Target, bacterial molybdopterin adenylyltransferase: MINIKIGVVVASDRASAGLYADESGKAIEQVLSEYLLNPLEFVYRLLPDEQDLLEQTLIELSDRASCALIVTTGGTGPALRDVTPEATEAICSKMLPGFGELMRATSLKYVPTAILSRQSAGIRGSSLILNLPGKPKSIRECLEAVFPAIPYCIDLIGGPFLEANTQNIQVFRPKK

Starting design, a 78-residue minibinder: SLEDFFTPAEQAHIERMAERKGVSEEDAYYYMYLVLLINEYRERGEDAELRAAMEEFLELPEKFGFPEIAEAYREALQ

Modelled complex:
């Protein structure tokens, strides 16, 4: 049985310099470990908010590391250095706007400033790339909203079979 | 060479960045490789190697124009 590779990319100028500990990337790893029964291998990257570095790392994790799922956190707001959605779009062959729509709709139930968030999702080869907000509190909230569609998405793009832990999360695969 | 470490798709991306920024391909490859090393040293808890790699990175910003990263690294290295 081979491990499912999952990329985790944290975009933060200050965290990547070591000025504080990353919490959001570790939260992604924790939540996905709760959701999946498969043996997992996380490939973790902590980067400054630089578009060229984000693009290169997304290419690496998709093309060289063969990650089935790549989840980013940070860089999704409207500020000058928020470039994660642009980096994602630059290296993906398809964008899936429904992921961002659902995550924003979910977050808007709690805070009106969620309208400012620019999370997206896209396909590169057999990898799904998903942008999450930077705040640790948002990680489980956003993943819970969109994860039900993730395993089937990965089936459709030729990735490995993700086996959900239905005690923790429900997923949907249409019947033939 | 460092070029051989990267796949053809990575090479194309790095070379396009070098052209956009007006830097040599050699420097662009070293920059990307150094970012990978920094991540590896951080993950392994190799603090002396991490500090040295961050110091090496600071010598790059004048060529790449990364003042925000340089400021954060200088603060962290104090």
């Amino acid at each position: 049985m081979i491990n499912i590779k999952i990329g985790v990319v944290v975009a933060s100028d200050r965290a990547s310099a070591g000025l504080y500990a990353d919490e959001s990337g570790k939260a992604i790893e924790q939540v996905l470990s709760e959701y999946l029964l498969n043996p997992l291998e996380f490939v973790y990257r902590l980067l400054p908010d630089e578009q060229d570095l984000l693009e290169q790392t997304l290419i690496e994790l998709s093309d060289r590391a063969s990650c089935a799922l790549i989840v980013t956190t940070g860089g999704t707001g409207p500020a000058l250095r928020d470039v994660t959605p642009e980096a994602t779009e630059a290296i993906c062959s398809k964008m899936l706007p429904g992921f961002g729509e659902l995550m924003r709709a979910t977050s808007l139930k709690y805070v009106p400033t969620a309208i400012l968030s620019r999370q997206s999702a896209g396909i590169r080869g057999s990898s799904l790339i998903l942008n999450l907000p930077g705040k640790p509190k948002s990680i489980r909230e956003c993943l819970e909203a969109v994860f039900p569609a993730i395993p089937y998405c990965i089936d459709l793009i030729g990735g490995p079979f993700l086996e959900a832990n239905t005690q923790n999360i429900q997923v949907f695969r249409p019947k033939k | 060479s460092l070029e051989d470490f990267f796949t053809p798709a990575e090479q194309a991306h790095i070379e396009r960045m070098a052209e956009r920024k007006g830097v040599s391909e050699e420097d662009a490859y070293y920059y990307m490789y150094l970012v990978l090393l920094i991540n590896e040293y951080r993950e392994r808890g190799e603090d002396a190697e991490l500090r040295a790699a961050m110091e090496e990175f600071l010598e790059l910003p004048e060529k790449f124009g990364f003042p925000e990263i340089a400021e954060a690294y200088r603060e962290a290295l104090q």

The binder's first two helices lay against a target helix carrying Asp52, Leu53 and Gln56, with helix 2 also reaching the strand around Leu46. Helix 4 met the target near Arg14, Ala17 and Leu19 and at loop residues Pro48, Glu50 and Arg81. All structures here were modeled, and every effect on binding is a prediction drawn from them, not a measurement.

## Variant 1

The predicted effect of Leu36→His and Glu75→Gln on binding was detrimental. In helix 2, Leu36 had only grazed the target, and histidine found no steady partner. In helix 4, Gln75 still touched target Leu19 but, being uncharged, gave up the salt bridge to target Arg14, a plausible cost.

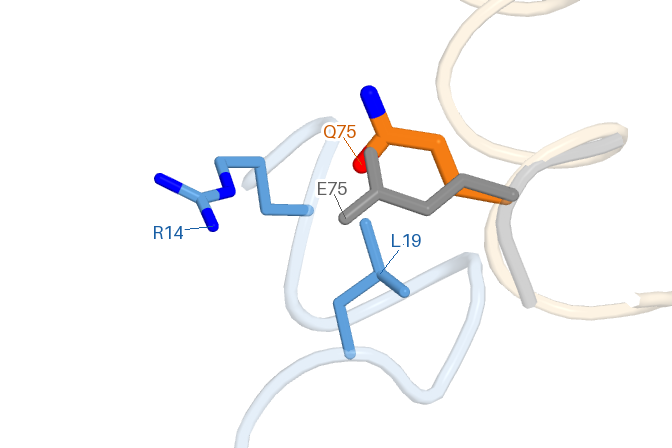
Glu75→Gln beside target Arg14 and Leu19, with the old side chain gray, the new one orange and target residues blue. In every panel, a dashed line is a polar contact in that particular model; the text counts only contacts that most of the models share.

## Variant 2

With Asn39→Tyr and Phe66→Asp, the binder was predicted to bind far more weakly than the current lead, still the starting design. It could not be placed reliably, so any explanation is an inference. Tyrosine may have been too bulky to reproduce Asn39's hydrogen bond to the target Leu46 backbone, while aspartate put a negative charge in the loop facing target Glu50.

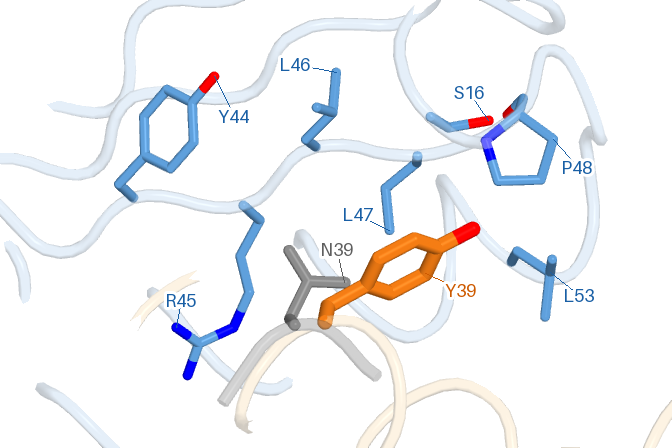
Asn39→Tyr with target Arg45, Leu46 and their neighbors.

## Variant 3

Applied to the current lead, Glu10→Gln and Glu43→Tyr disfavored binding in the model. Gln10 stayed against the target helix but lost glutamate's hydrogen bond to Gln56 and salt bridge to Arg64. Closer contact between Tyr43 and target Tyr44 apparently did not compensate.

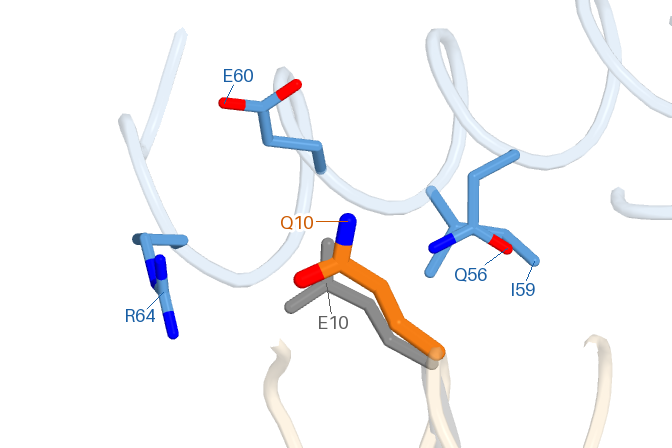
Glu10→Gln with target Gln56, Ile59, Glu60 and Arg64.

## Variant 4

Arg42→Leu with Glu68→Trp gave a large loss of predicted affinity. Leucine could not donate Arg42's hydrogen bond to the target Ser16 backbone, and no longer reached target Leu46. Trp68 lay against target Leu80 and Arg81 but surrendered the salt bridge to the latter. Either loss could have been responsible.

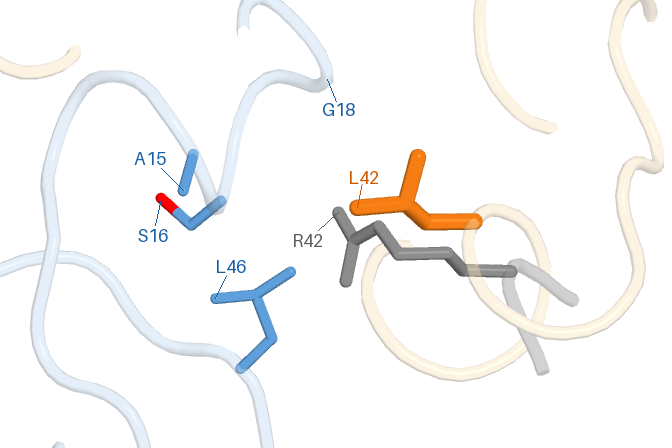
Arg42→Leu with target Ser16, Gly18 and Leu46.

## Variant 5

The model suggested that Arg20→His and Glu75→Phe greatly loosened binding. No dependable arrangement emerged, but both original residues had formed salt bridges, Arg20 with target Asp52 and Glu75 with target Arg14. Neither a mostly neutral histidine nor a phenylalanine would be expected to preserve such pairing.

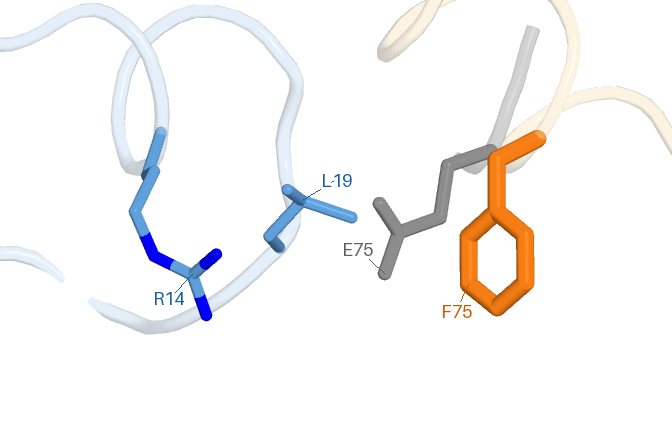
Glu75→Phe with target Arg14 and Leu19.

## Variant 6

The Ile14→Lys, Glu75→Gln variant was predicted to bind much worse, and its position on the target was uncertain. Ile14 in helix 1 had rested on target Gln56. Because Gln75 had been less damaging in variant 1, suspicion fell on the charge introduced at this packing position.

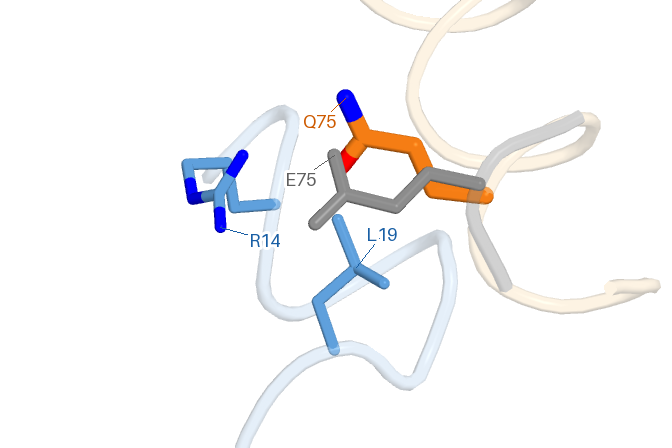
Glu75→Gln with target Arg14 and Leu19, the variant laid onto the earlier design's pose.

## Variant 7

The computed effect of Glu43→Met and Ala72→Val was unfavorable. Both enlarged marginal contacts: Met43 settled on target Tyr44, and Val72 on target Ala17 and Leu19. Nearby, binder Ile69 shifted from target Glu50 toward Asp13, but the contacts did not clearly explain the decline.

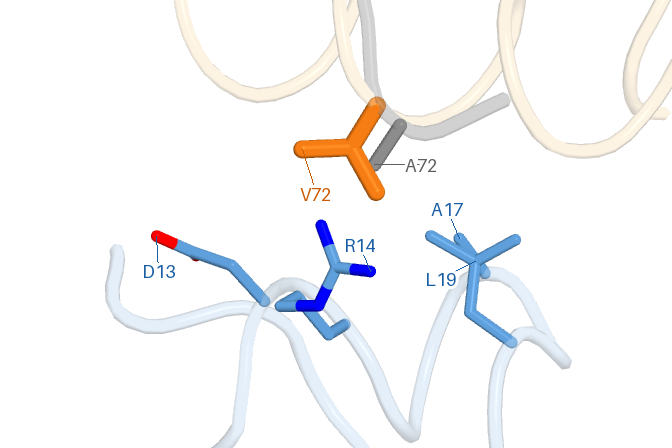
Ala72→Val with target Asp13, Arg14, Ala17 and Leu19.

## Variant 8

A binder carrying Arg42→Phe and Ala72→Met was expected to bind far more weakly than the current lead. The model offered no trustworthy complex. Like leucine, phenylalanine had no side-chain donor for the target Ser16 backbone, and methionine may have crowded the space beside target Ala17.

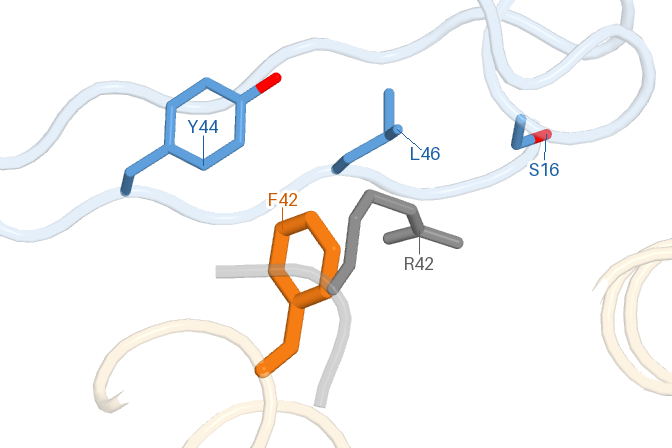
Arg42→Phe with target Ser16, Tyr44 and Leu46.

## Variant 9

Together, Arg20→Phe and Tyr31→Arg strongly disfavored predicted binding. Phe20 lost the salt bridge to target Asp52 and made no lasting contact. Arg31 took up that pairing from helix 2 while still touching target Leu53, yet binder Glu10 lost its hydrogen bond to target Gln56. Supplying the charge from elsewhere did not appear sufficient.

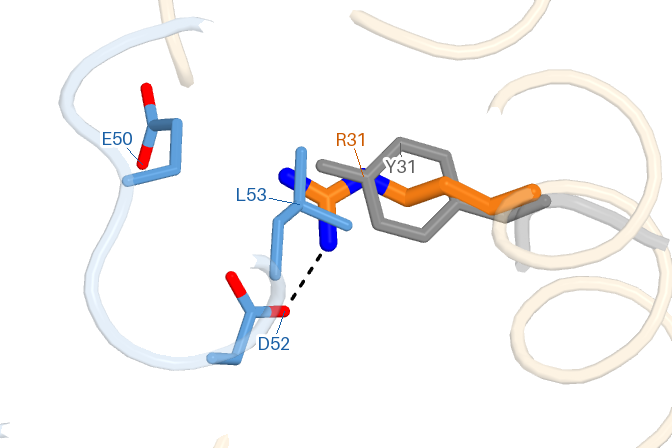
Tyr31→Arg with target Glu50, Asp52 and Leu53.

## Variant 10

Ala9→Val with Arg42→Lys lowered predicted affinity. Position 9 remained at the fringe of the interface. Lys42 kept the hydrogen bond to the target Ser16 backbone but lost contact with target Leu46. The decline was milder than with leucine or phenylalanine, suggesting that both a donor and arginine's reach mattered.

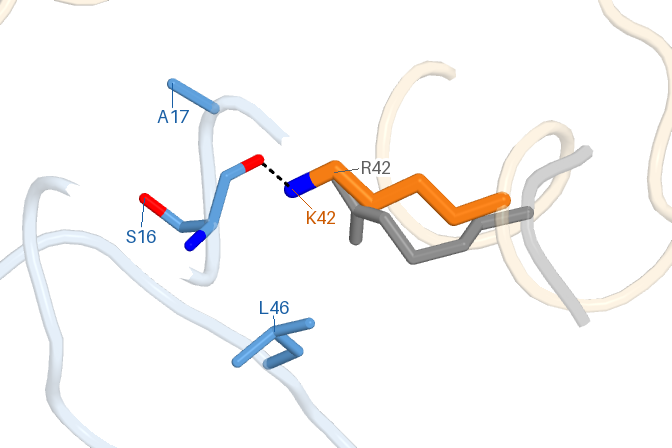
Arg42→Lys with target Ser16, Ala17 and Leu46.

## Variant 11

The modeled complex indicated that Met32→Phe and Phe66→Leu tightened binding. Phe32 met the same target residues as methionine, Asp52, Leu53 and Gln56, perhaps covering them better with its broad, rigid ring. Leu66 largely withdrew from target Glu50. Their contributions could not be separated, and both passed into the current lead.

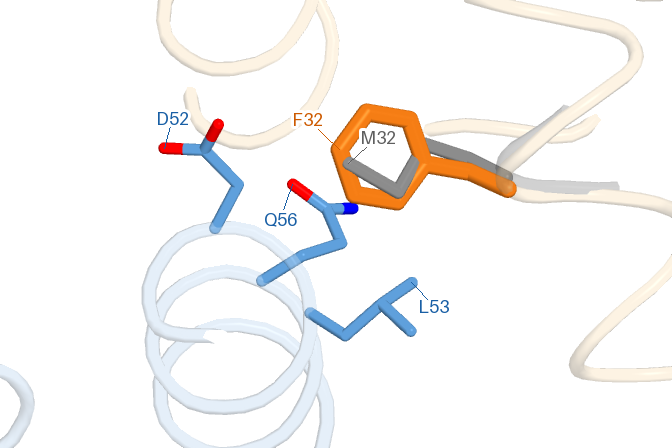
Met32→Phe with target Asp52, Leu53 and Gln56.

## Variant 12

The Thr7→Glu, Arg20→Tyr variant bound much worse in the prediction, with no convincing placement. Thr7, in a loop, had touched target Arg64, which might have suited glutamate. Tyrosine, however, removed the charge facing target Asp52, as in the other Arg20 variants.

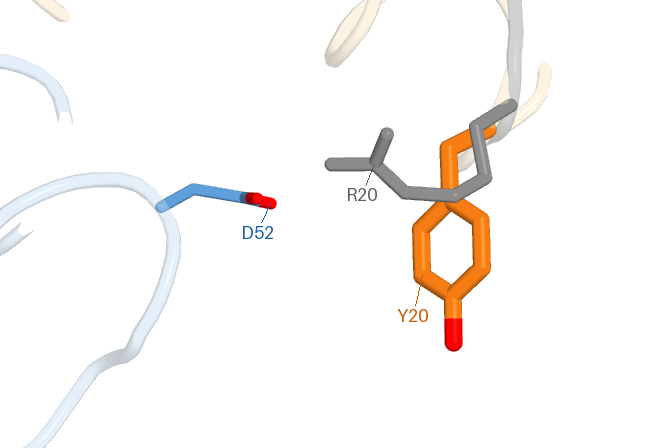
Arg20→Tyr with target Asp52, the variant laid onto the earlier design's pose.

## Variant 13

The predicted effect of His13→Trp and Met17→Lys was severely detrimental, and the binding geometry was unresolved. His13 had nestled among target Asp52, Glu55, Gln56 and Ile59, hydrogen-bonding to Glu55 and Gln56. Tryptophan was probably too large to reproduce this fit, although replacing Met17's contact against target Asp52 with lysine may also have contributed.

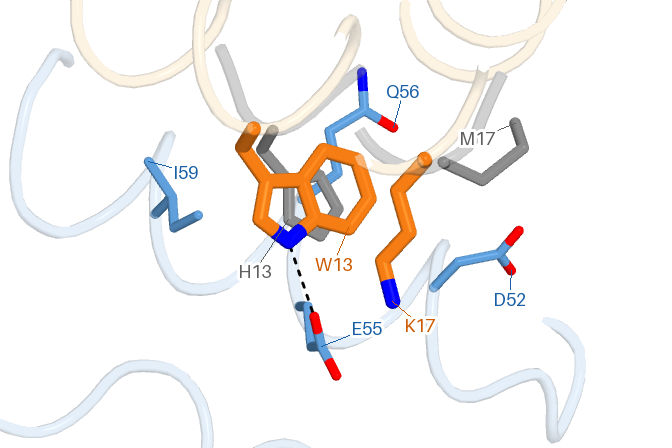
His13→Trp and Met17→Lys with target Asp52, Glu55, Gln56 and Ile59.

## Variant 14

With Val35→Met and Tyr73→Phe, the binder was predicted to bind about as strongly as the current lead. The longer Met35 reached target Pro48 as well as Leu53, while Phe73 kept tyrosine's contact with target Ala17. The extra packing brought no clear benefit, and the pair was not retained.

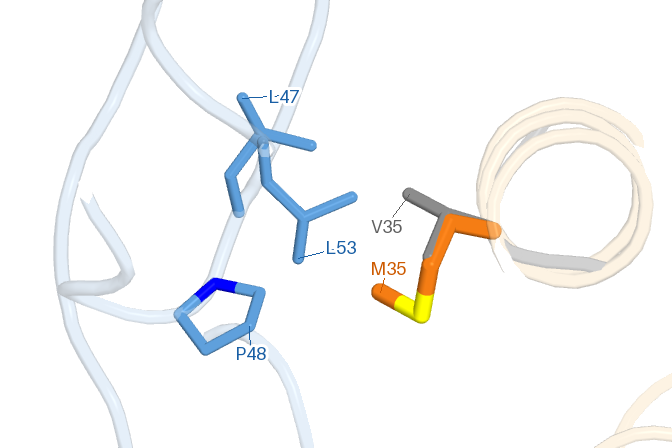
Val35→Met with target Leu47, Pro48 and Leu53.

## Variant 15

Applied to the current lead, Val35→Met and Ile69→Thr favored predicted binding. Met35 again reached target Pro48. Thr69 preserved isoleucine's contact with that proline and hydrogen-bonded to target Glu50, a carboxylate better matched by a hydroxyl than by hydrocarbon. Comparison with variant 14 pointed toward threonine, though it was never tested alone. Both replacements were carried forward.

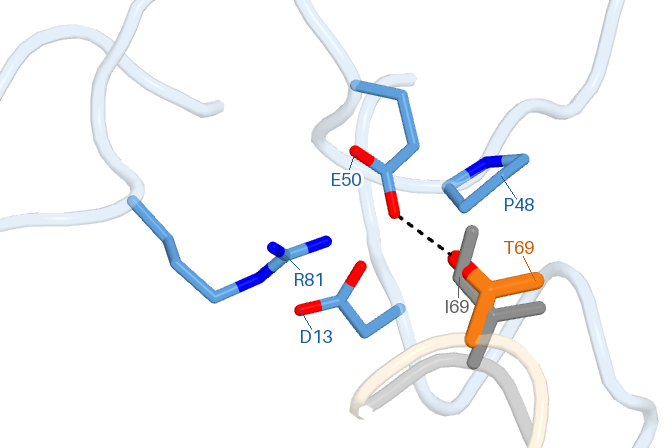
Ile69→Thr with target Asp13, Pro48, Glu50 and Arg81.

## Variant 16

Tyr73→Phe with Ala76→Gly produced a gain in predicted affinity, and both were kept. Phe73 now touched target Ser16 as well as Ala17, while Gly76 eased away from target Ala17 and Leu19. Binder Thr69 gained a hydrogen bond to target Arg81, and binder Met35 reached target Leu47. Removing the methyl group may have let helix 4 settle differently, since Phe73 had brought no evident gain in variant 14.

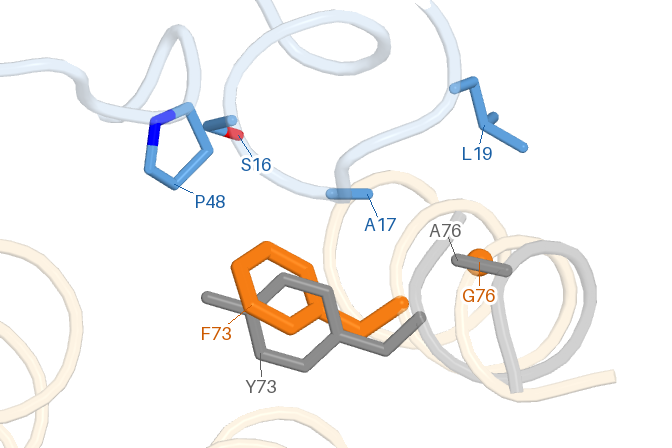
Tyr73→Phe and Ala76→Gly with target Ser16, Ala17, Leu19 and Pro48.

## The final design

Variant 16 was the best overall, combining Met32→Phe, Val35→Met, Phe66→Leu, Ile69→Thr, Tyr73→Phe and Ala76→Gly. Its interface was modeled with confidence, and its predicted binding far exceeded that of the starting design.

Final sequence: SLEDFFTPAEQAHIERMAERKGVSEEDAYYYFYLMLLINEYRERGEDAELRAAMEEFLELPEKFGLPETAEAFREGLQ

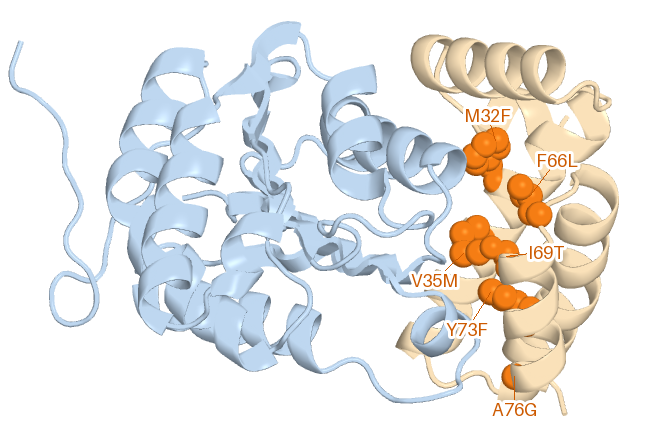
The final complex, with the target pale blue, the binder pale orange and side chains that differ from the start as orange spheres.

Although replacements were always tested in pairs, the predictions consistently favored keeping the binder's polar anchors. These were Glu10 against target Gln56 and Arg64, His13 against Glu55 and Gln56, and Arg20 against Asp52. Binder Asn39 and Arg42 bonded to the target backbone at Leu46 and Ser16, while binder Glu68 and Glu75 paired with target Arg81 and Arg14.

Between these anchors, the predictions favored hydrophobic side chains: Phe32 and Met35 over the target's Leu53 region, and Phe73 against target Ser16 and Ala17. They also favored a small hydroxyl-bearing residue at binder position 69, between target Glu50 and Arg81, with leucine at 66 and glycine at 76. They argued against trading salt bridges or hydrogen bonds for aromatic bulk, introducing charge at binder positions 14 or 66, and enlarging Ala72.